The target was the reverse transcriptase zinc-binding domain-containing protein from Absidia glauca.

Target sequence: MWYKAMLQKLPTRLLFHQMGIIDSPACLLCRADIEDMDHLLATCSIRWEIWVSALSLYYPDLSFVPSDILTTIQLFPIPSSILNHKRFYTILSTIQWCIWKAYWNFVFDRQPVRLPAILKTVITNVSVLLSPALDTGD

Starting nanobody, numbered sequentially along the chain: QVQLQESGGGLVQPGGSLRLSCAASGSDEELYIMGWYRQPPGKQREWVATILIEGITKYADSVKGRFAISRDNAKNTVYLQMNDLKPEDTAVYYCNAPHRGRRSWGQGTQVTVSS

Predicted complex (target, then binder):
Amino acid sequence: MWYKAMLQKLPTRLLFHQMGIIDSPACLLCRADIEDMDHLLATCSIRWEIWVSALSLYYPDLSFVPSDILTTIQLFPIPSSILNHKRFYTILSTIQWCIWKAYWNFVFDRQPVRLPAILKTVITNVSVLLSPALDTGD
Amino acid sequence: QVQLQESGGGLVQPGGSLRLSCAASGSDEELYIMGWYRQPPGKQREWVATILIEGITKYADSVKGRFAISRDNAKNTVYLQMNDLKPEDTAVYYCNAPHRGRRSWGQGTQVTVSS
Repeated sequence: MWYKAMLQKLPTRLLFHQMGIIDSPACLLCRADIEDMDHLLATCSIRWEIWVSALSLYYPDLSFVPSDILTTIQLFPIPSSILNHKRFYTILSTIQWCIWKAYWNFVFDRQPVRLPAILKTVITNVSVLLSPALDTGD
Repeated sequence: QVQLQESGGGLVQPGGSLRLSCAASGSDEELYIMGWYRQPPGKQREWVATILIEGITKYADSVKGRFAISRDNAKNTVYLQMNDLKPEDTAVYYCNAPHRGRRSWGQGTQVTVSS
């Protein structure tokens, strides 16, 4: 399941800076670039490392660039090499959710971003969401 | 910049076994994911197996039950034990590891299964 509407309600540091609420629009994770929506979703070097690593688990034969992820999130066509669209959206939404949780834990709970732990959580959550026996409620 | 070196390829009869090795160097960090791929003659490269640093493994359907991936984290080395080899397993075998948002490839090692 993809929580696109919920992600669009989360203001970026760029937006907060433009409103005068915070002093710097810089990303708290990478501390090198401005946190606009593309950065919050994919283009951050920290977030992109998570994307590449997680996608290699499920699409080991494919290469992705940040624009592939940004296009799919914003309702543009799924890449033609992807045959199972439901599986693809489930995997992408799970990865984005795990990145968001890692960001939340880093910023608000002072927990470092740990790639192995994030990947294990992705694997667990995708397995649950794609299981026919557990996902029979509708 | 990660450098990957495959070894262990060779000529083997159908039903035989080989063990491939891939050593990674040039990284100051442990590689979280390492995998094996193969390119059969005249075909595109295809995924074979993946192993995570914690030991979680995944396999392509065509090799399940016959191949086993393992790793030695202290040496940043991944292995592929190939049993019950078939002529269709003939390929150049490559290892791969994503690192810092990029995927690094080795030079490959030839495996030939023929009578």

Every structure and outcome here was computed, with no binding measurement behind it.

The first mutant combined Y32R, I56V and G101L. All told, it was predicted to bind far more weakly than the parent sequence. Tyr32 in CDR1 had rested against the target's Leu115 and Pro116, Gly101 in CDR3 had grazed the target's Trp48, Glu49 and Val52, and Ile56 in CDR2 had no lasting contact. The mutant could not be placed reliably. Arginine may have suited the nonpolar Leu115 and Pro116 poorly, but no replacement could be blamed individually.

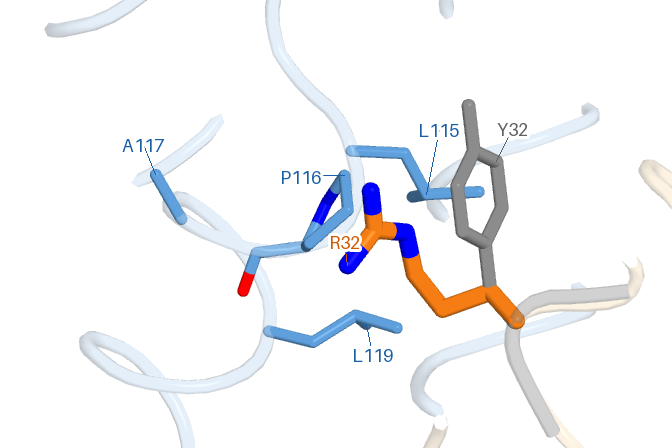
Y32R overlaid on the parent's pose near target Leu115 and Pro116, with the old side chain gray, the new one orange and target residues blue. Only one of the repeated predictions is pictured each time, with dashes for its possible hydrogen bonds; the discussion ignores those that don't recur across predictions.

Next came G101Y alone, and predicted affinity fell sharply. An aromatic ring might have extended glycine's faint contact with target Trp48 and Val52, yet in this parent sequence it left the nanobody without a dependable binding position.

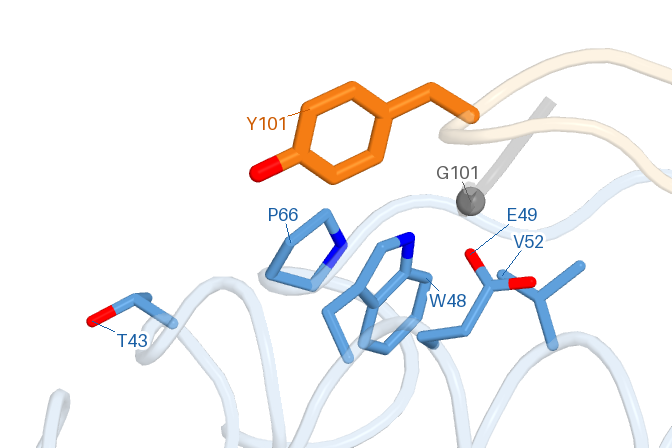
G101Y beside target Trp48, Glu49 and Val52.

L52M, K58I and R103A together greatly weakened modelled binding. The binder's Leu52 had leaned on target Leu57, and its Lys58 had hydrogen-bonded to that residue's backbone. Arg103 in CDR3 had bonded to the backbone of target Pro60 and Leu62. Isoleucine and alanine side chains cannot donate hydrogen bonds, which may have contributed to the uncertain pose.

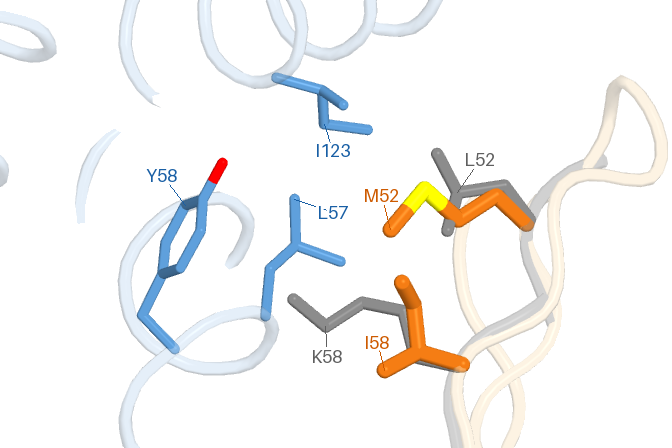
K58I and L52M overlaid on the parent's pose near target Leu57, Tyr58 and Ile123.

The mutant carrying Y32L, G101N and R103Q was expected to bind much more weakly. Leucine kept a nonpolar group for target Leu115 and Pro116, asparagine added a polar one near target Trp48, and glutamine lacked the charge and reach arginine had brought to the target backbone. With no trustworthy complex, their effects could not be separated.

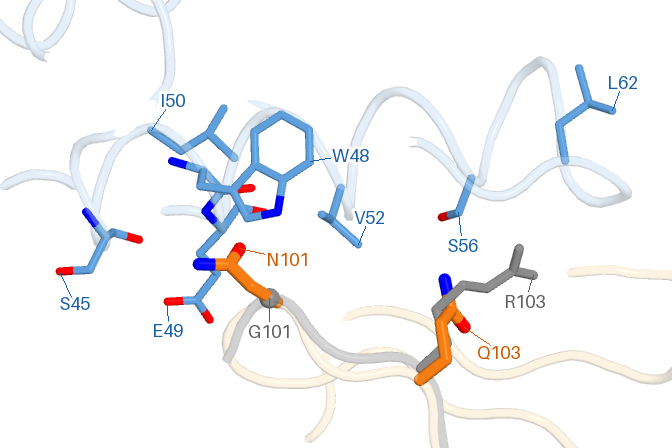
R103Q and G101N overlaid on the parent's pose near target Trp48, Glu49, Val52 and Leu62.

With I53L, E54D and G101R, computed affinity decreased relative to the parent sequence. Ile53 and Glu54 in CDR2 had only brushed target Pro116, and their replacements were conservative. Arg101 might have paired with target Glu49, but no settled arrangement emerged, and the contacts did not explain the decline.

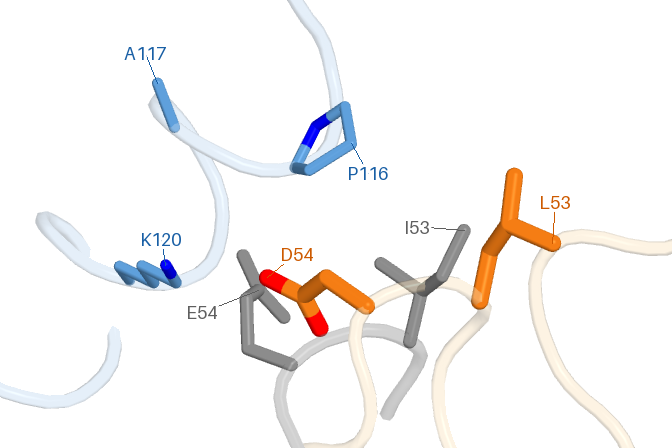
E54D and I53L near target Pro116, Ala117 and Lys120.

Y32G, I33F and G101Y severely weakened predicted binding. Glycine removed the side chain that had covered target Leu115 and Pro116. Phenylalanine put a rigid ring where the binder's Ile33 had nestled among target Ser53, Leu57 and Leu119. Either could have unsettled the pose, though G101Y had already done so by itself.

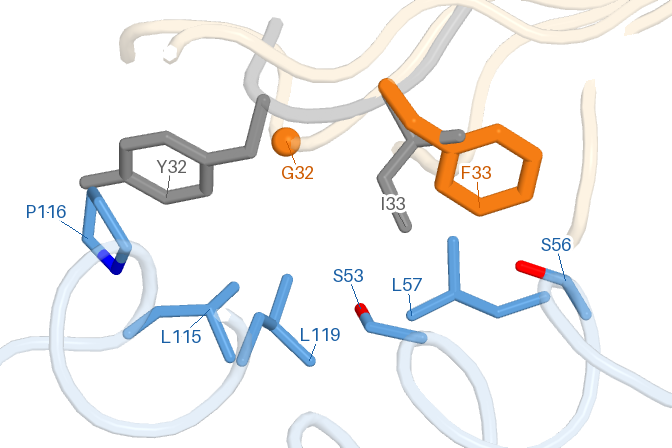
I33F and Y32G overlaid on the parent's pose near target Ser53, Leu57, Leu115, Pro116 and Leu119.

Taken together, Y32H, L52G and R103S gave a mutant predicted to bind far less well, with no clear docking position. Histidine offered target Leu115 and Pro116 a smaller, more polar ring, glycine gave up the contact with target Leu57, and serine was probably too short to reach the backbone that Arg103 had held.

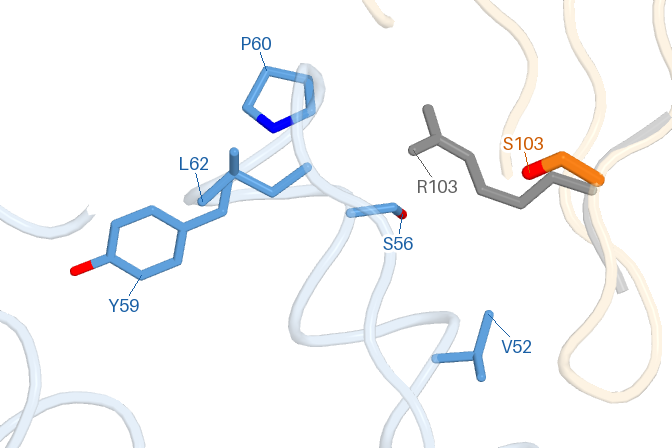
R103S overlaid on the parent's pose near target Pro60 and Leu62.

For the single replacement H99R, modelled affinity went down. His99 in CDR3 had made no persistent contact with the target, so no lost interaction accounted for the mutant's doubtful placement. An indirect effect on the shape of the loop was one possibility.

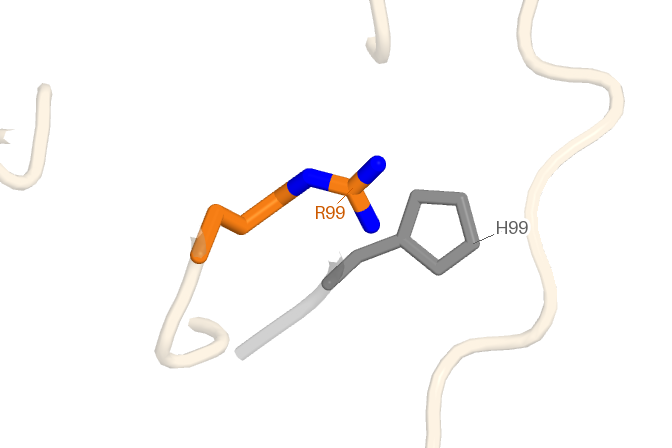
H99R, with no target residue close enough to be drawn.

K58L, R100Y and R103W markedly weakened computed binding and left the pose unresolved. All exchanged a positive side chain for a more hydrophobic one. The binder's Lys58 and Arg103 had been bonding to the target backbone, while Arg100 had lightly touched the acidic target Glu49. Added nonpolar surface apparently did not make up for those polar groups.

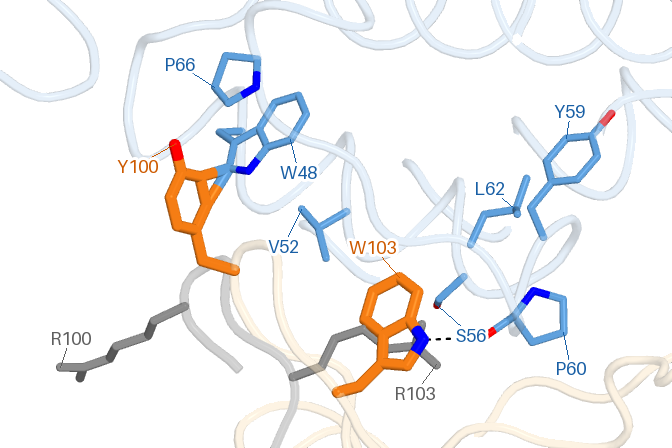
R103W and R100Y near target Trp48, Val52, Pro60 and Leu62.

The R103N mutant was predicted to bind much more weakly, and it too had no reliable pose. This isolated position 103. Asparagine can donate hydrogen bonds, but it is short and neutral, so this parent sequence seemed to depend on arginine's reach or charge at the backbone of target Pro60 and Leu62.

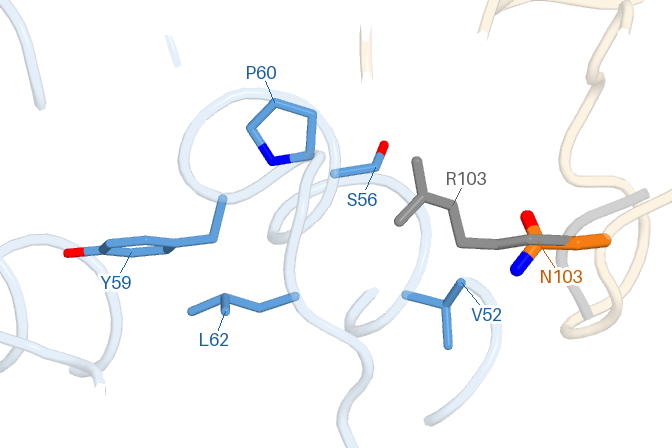
R103N near target Ser56, Pro60 and Leu62.

With L52W alone, expected affinity dropped steeply. The binder's Leu52 had lain against target Leu57, whereas the tryptophan mutant found no convincing fit. Both side chains are hydrophobic, which suggested that size and shape mattered here.

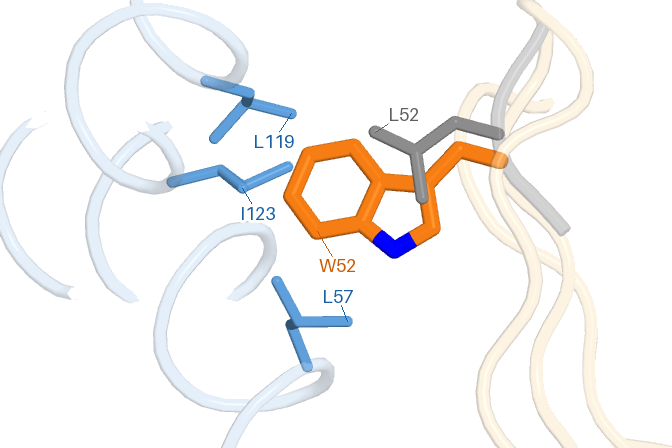
L52W near target Leu57, Leu119 and Ile123.

Y32V greatly strengthened predicted binding. Valine sat against target Leu115 and Pro116 just as tyrosine had, and the gain came even though the binder's Lys58 lost its hydrogen bond to the backbone of target Leu57. A compact, branched side chain may have fitted this nonpolar spot more comfortably, though the contacts alone did not explain so large a change. The earlier replacements at 32 had all come with others, so they offered no clean comparison. This mutant became the parent sequence.

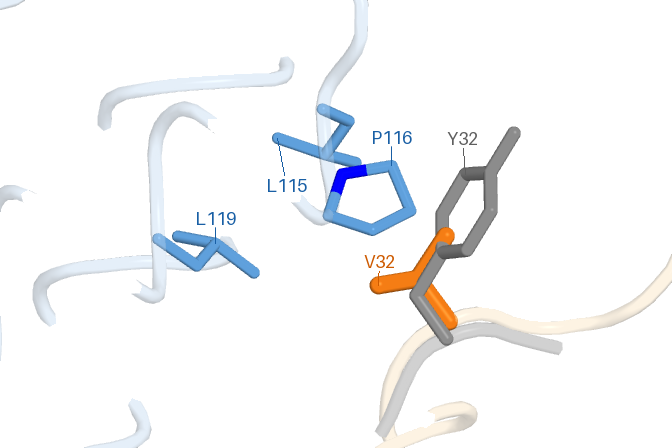
Y32V beside target Leu115, Pro116 and Leu119.

On that background, the mutant with L52F, E54Y and G101T was expected to bind far more weakly. Rings replaced the binder's Leu52, still against target Leu57, and Glu54, which now rested on target Pro116. Threonine added bulk near target Trp48. The complex became uncertain, consistent with crowding around CDR2 without proving it.

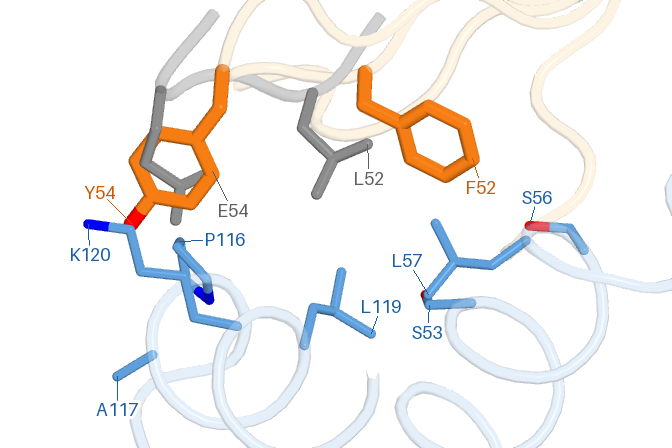
L52F and E54Y near target Leu57, Pro116, Leu119 and Lys120.

With E29K, P98L and G101Y, predicted affinity increased over the parent sequence. Glu29 in CDR1 had lacked a steady partner, whereas Lys29 formed a salt bridge with target Glu49. Tyr101 lay against target Trp48, Glu49 and Val52, which glycine had only skimmed. Leu98, like the proline before it, just grazed target Val52, Ser53 and Ser56.

Contacts shifted elsewhere too. The binder's Leu52 met target Leu119, its Ile56 met target Ile123, and its Lys58 settled against target Leu57. Meanwhile Ile33 left target Leu57, and Arg103 lost both its contact with target Val52 and its hydrogen bond to target Pro60. Since G101Y alone had fared badly in the starting nanobody, the ring's value probably depended on Val32, Lys29 or Leu98. No replacement could take sole credit, and all three were carried into the new parent sequence.

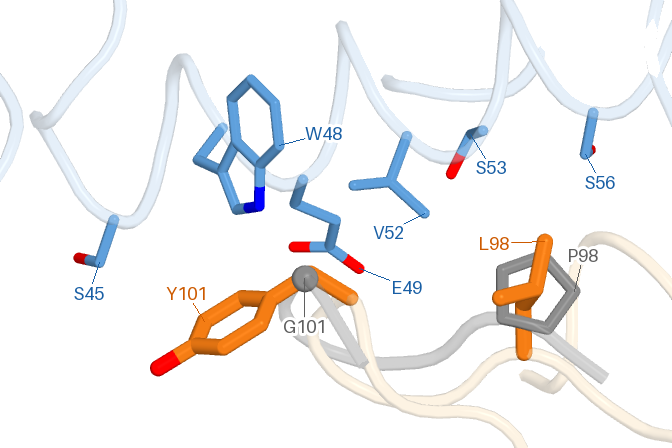
G101Y and P98L near target Trp48, Glu49, Val52, Ser53 and Ser56.

V32M, L52F and E54K sharply weakened modelled binding, and the parent sequence was kept. Methionine lengthened the side chain facing target Leu115 and Pro116, phenylalanine enlarged the one against target Leu119, and lysine reversed a charge that only just reached target Pro116. No dependable pose resulted. The cause was not isolated, but every mutant that gave up the binder's Leu52 had fared poorly.

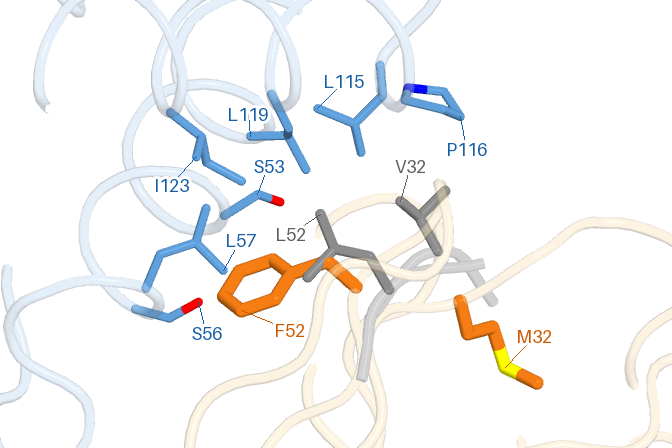
L52F and V32M overlaid on the parent's pose near target Leu57, Leu115, Pro116 and Leu119.

The best design overall carried E29K, Y32V, P98L and G101Y. It was predicted to bind far more strongly than the starting nanobody, through a confidently modelled interface.

Its sequence was: QVQLQESGGGLVQPGGSLRLSCAASGSDKELVIMGWYRQPPGKQREWVATILIEGITKYADSVKGRFAISRDNAKNTVYLQMNDLKPEDTAVYYCNALHRYRRSWGQGTQVTVSS

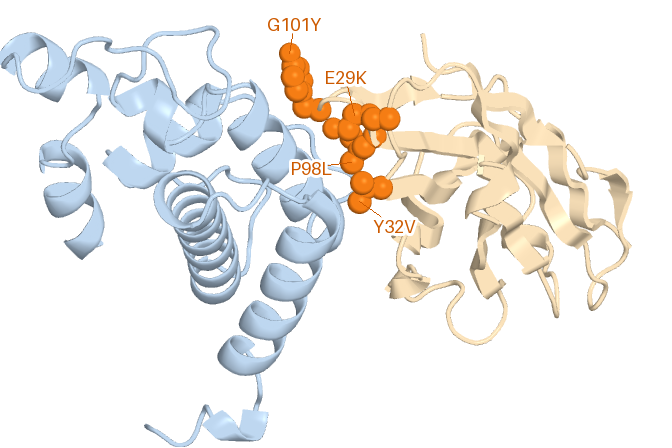
The whole final complex, with the target pale blue, the binder pale orange and side chains that differ from the start as orange spheres.

For this target, the predictions favored mainly aliphatic side chains against its helical surface. Valine at binder position 32, the clearest single gain, covered target Leu115 and Pro116. The binder's Ile33 met target Ser53 and Leu119, its Leu52 also met Leu119, and its Ile53 and Ile56 met target Pro116 and Ile123 respectively. The binder's Lys58 lay against target Leu57. At the target's loop, framework Tyr37 and Trp47 rested on Pro60, with Tyr37 hydrogen-bonding to its backbone and the backbone of Trp47 bonding to target Asp61. Around target Trp48, Glu49 and Val52, the predictions favored a positive charge at 29 and an aromatic ring at 101, seen to help only together and alongside Val32 and Leu98.

They disfavored replacing the binder's Leu52, most clearly with a bulky ring, as well as putting arginine at 99 or adding Tyr101 without its companions. They also argued for caution with Arg103: the starting nanobody tolerated no mutant that replaced it, although it was no longer among the main contacts of the final design.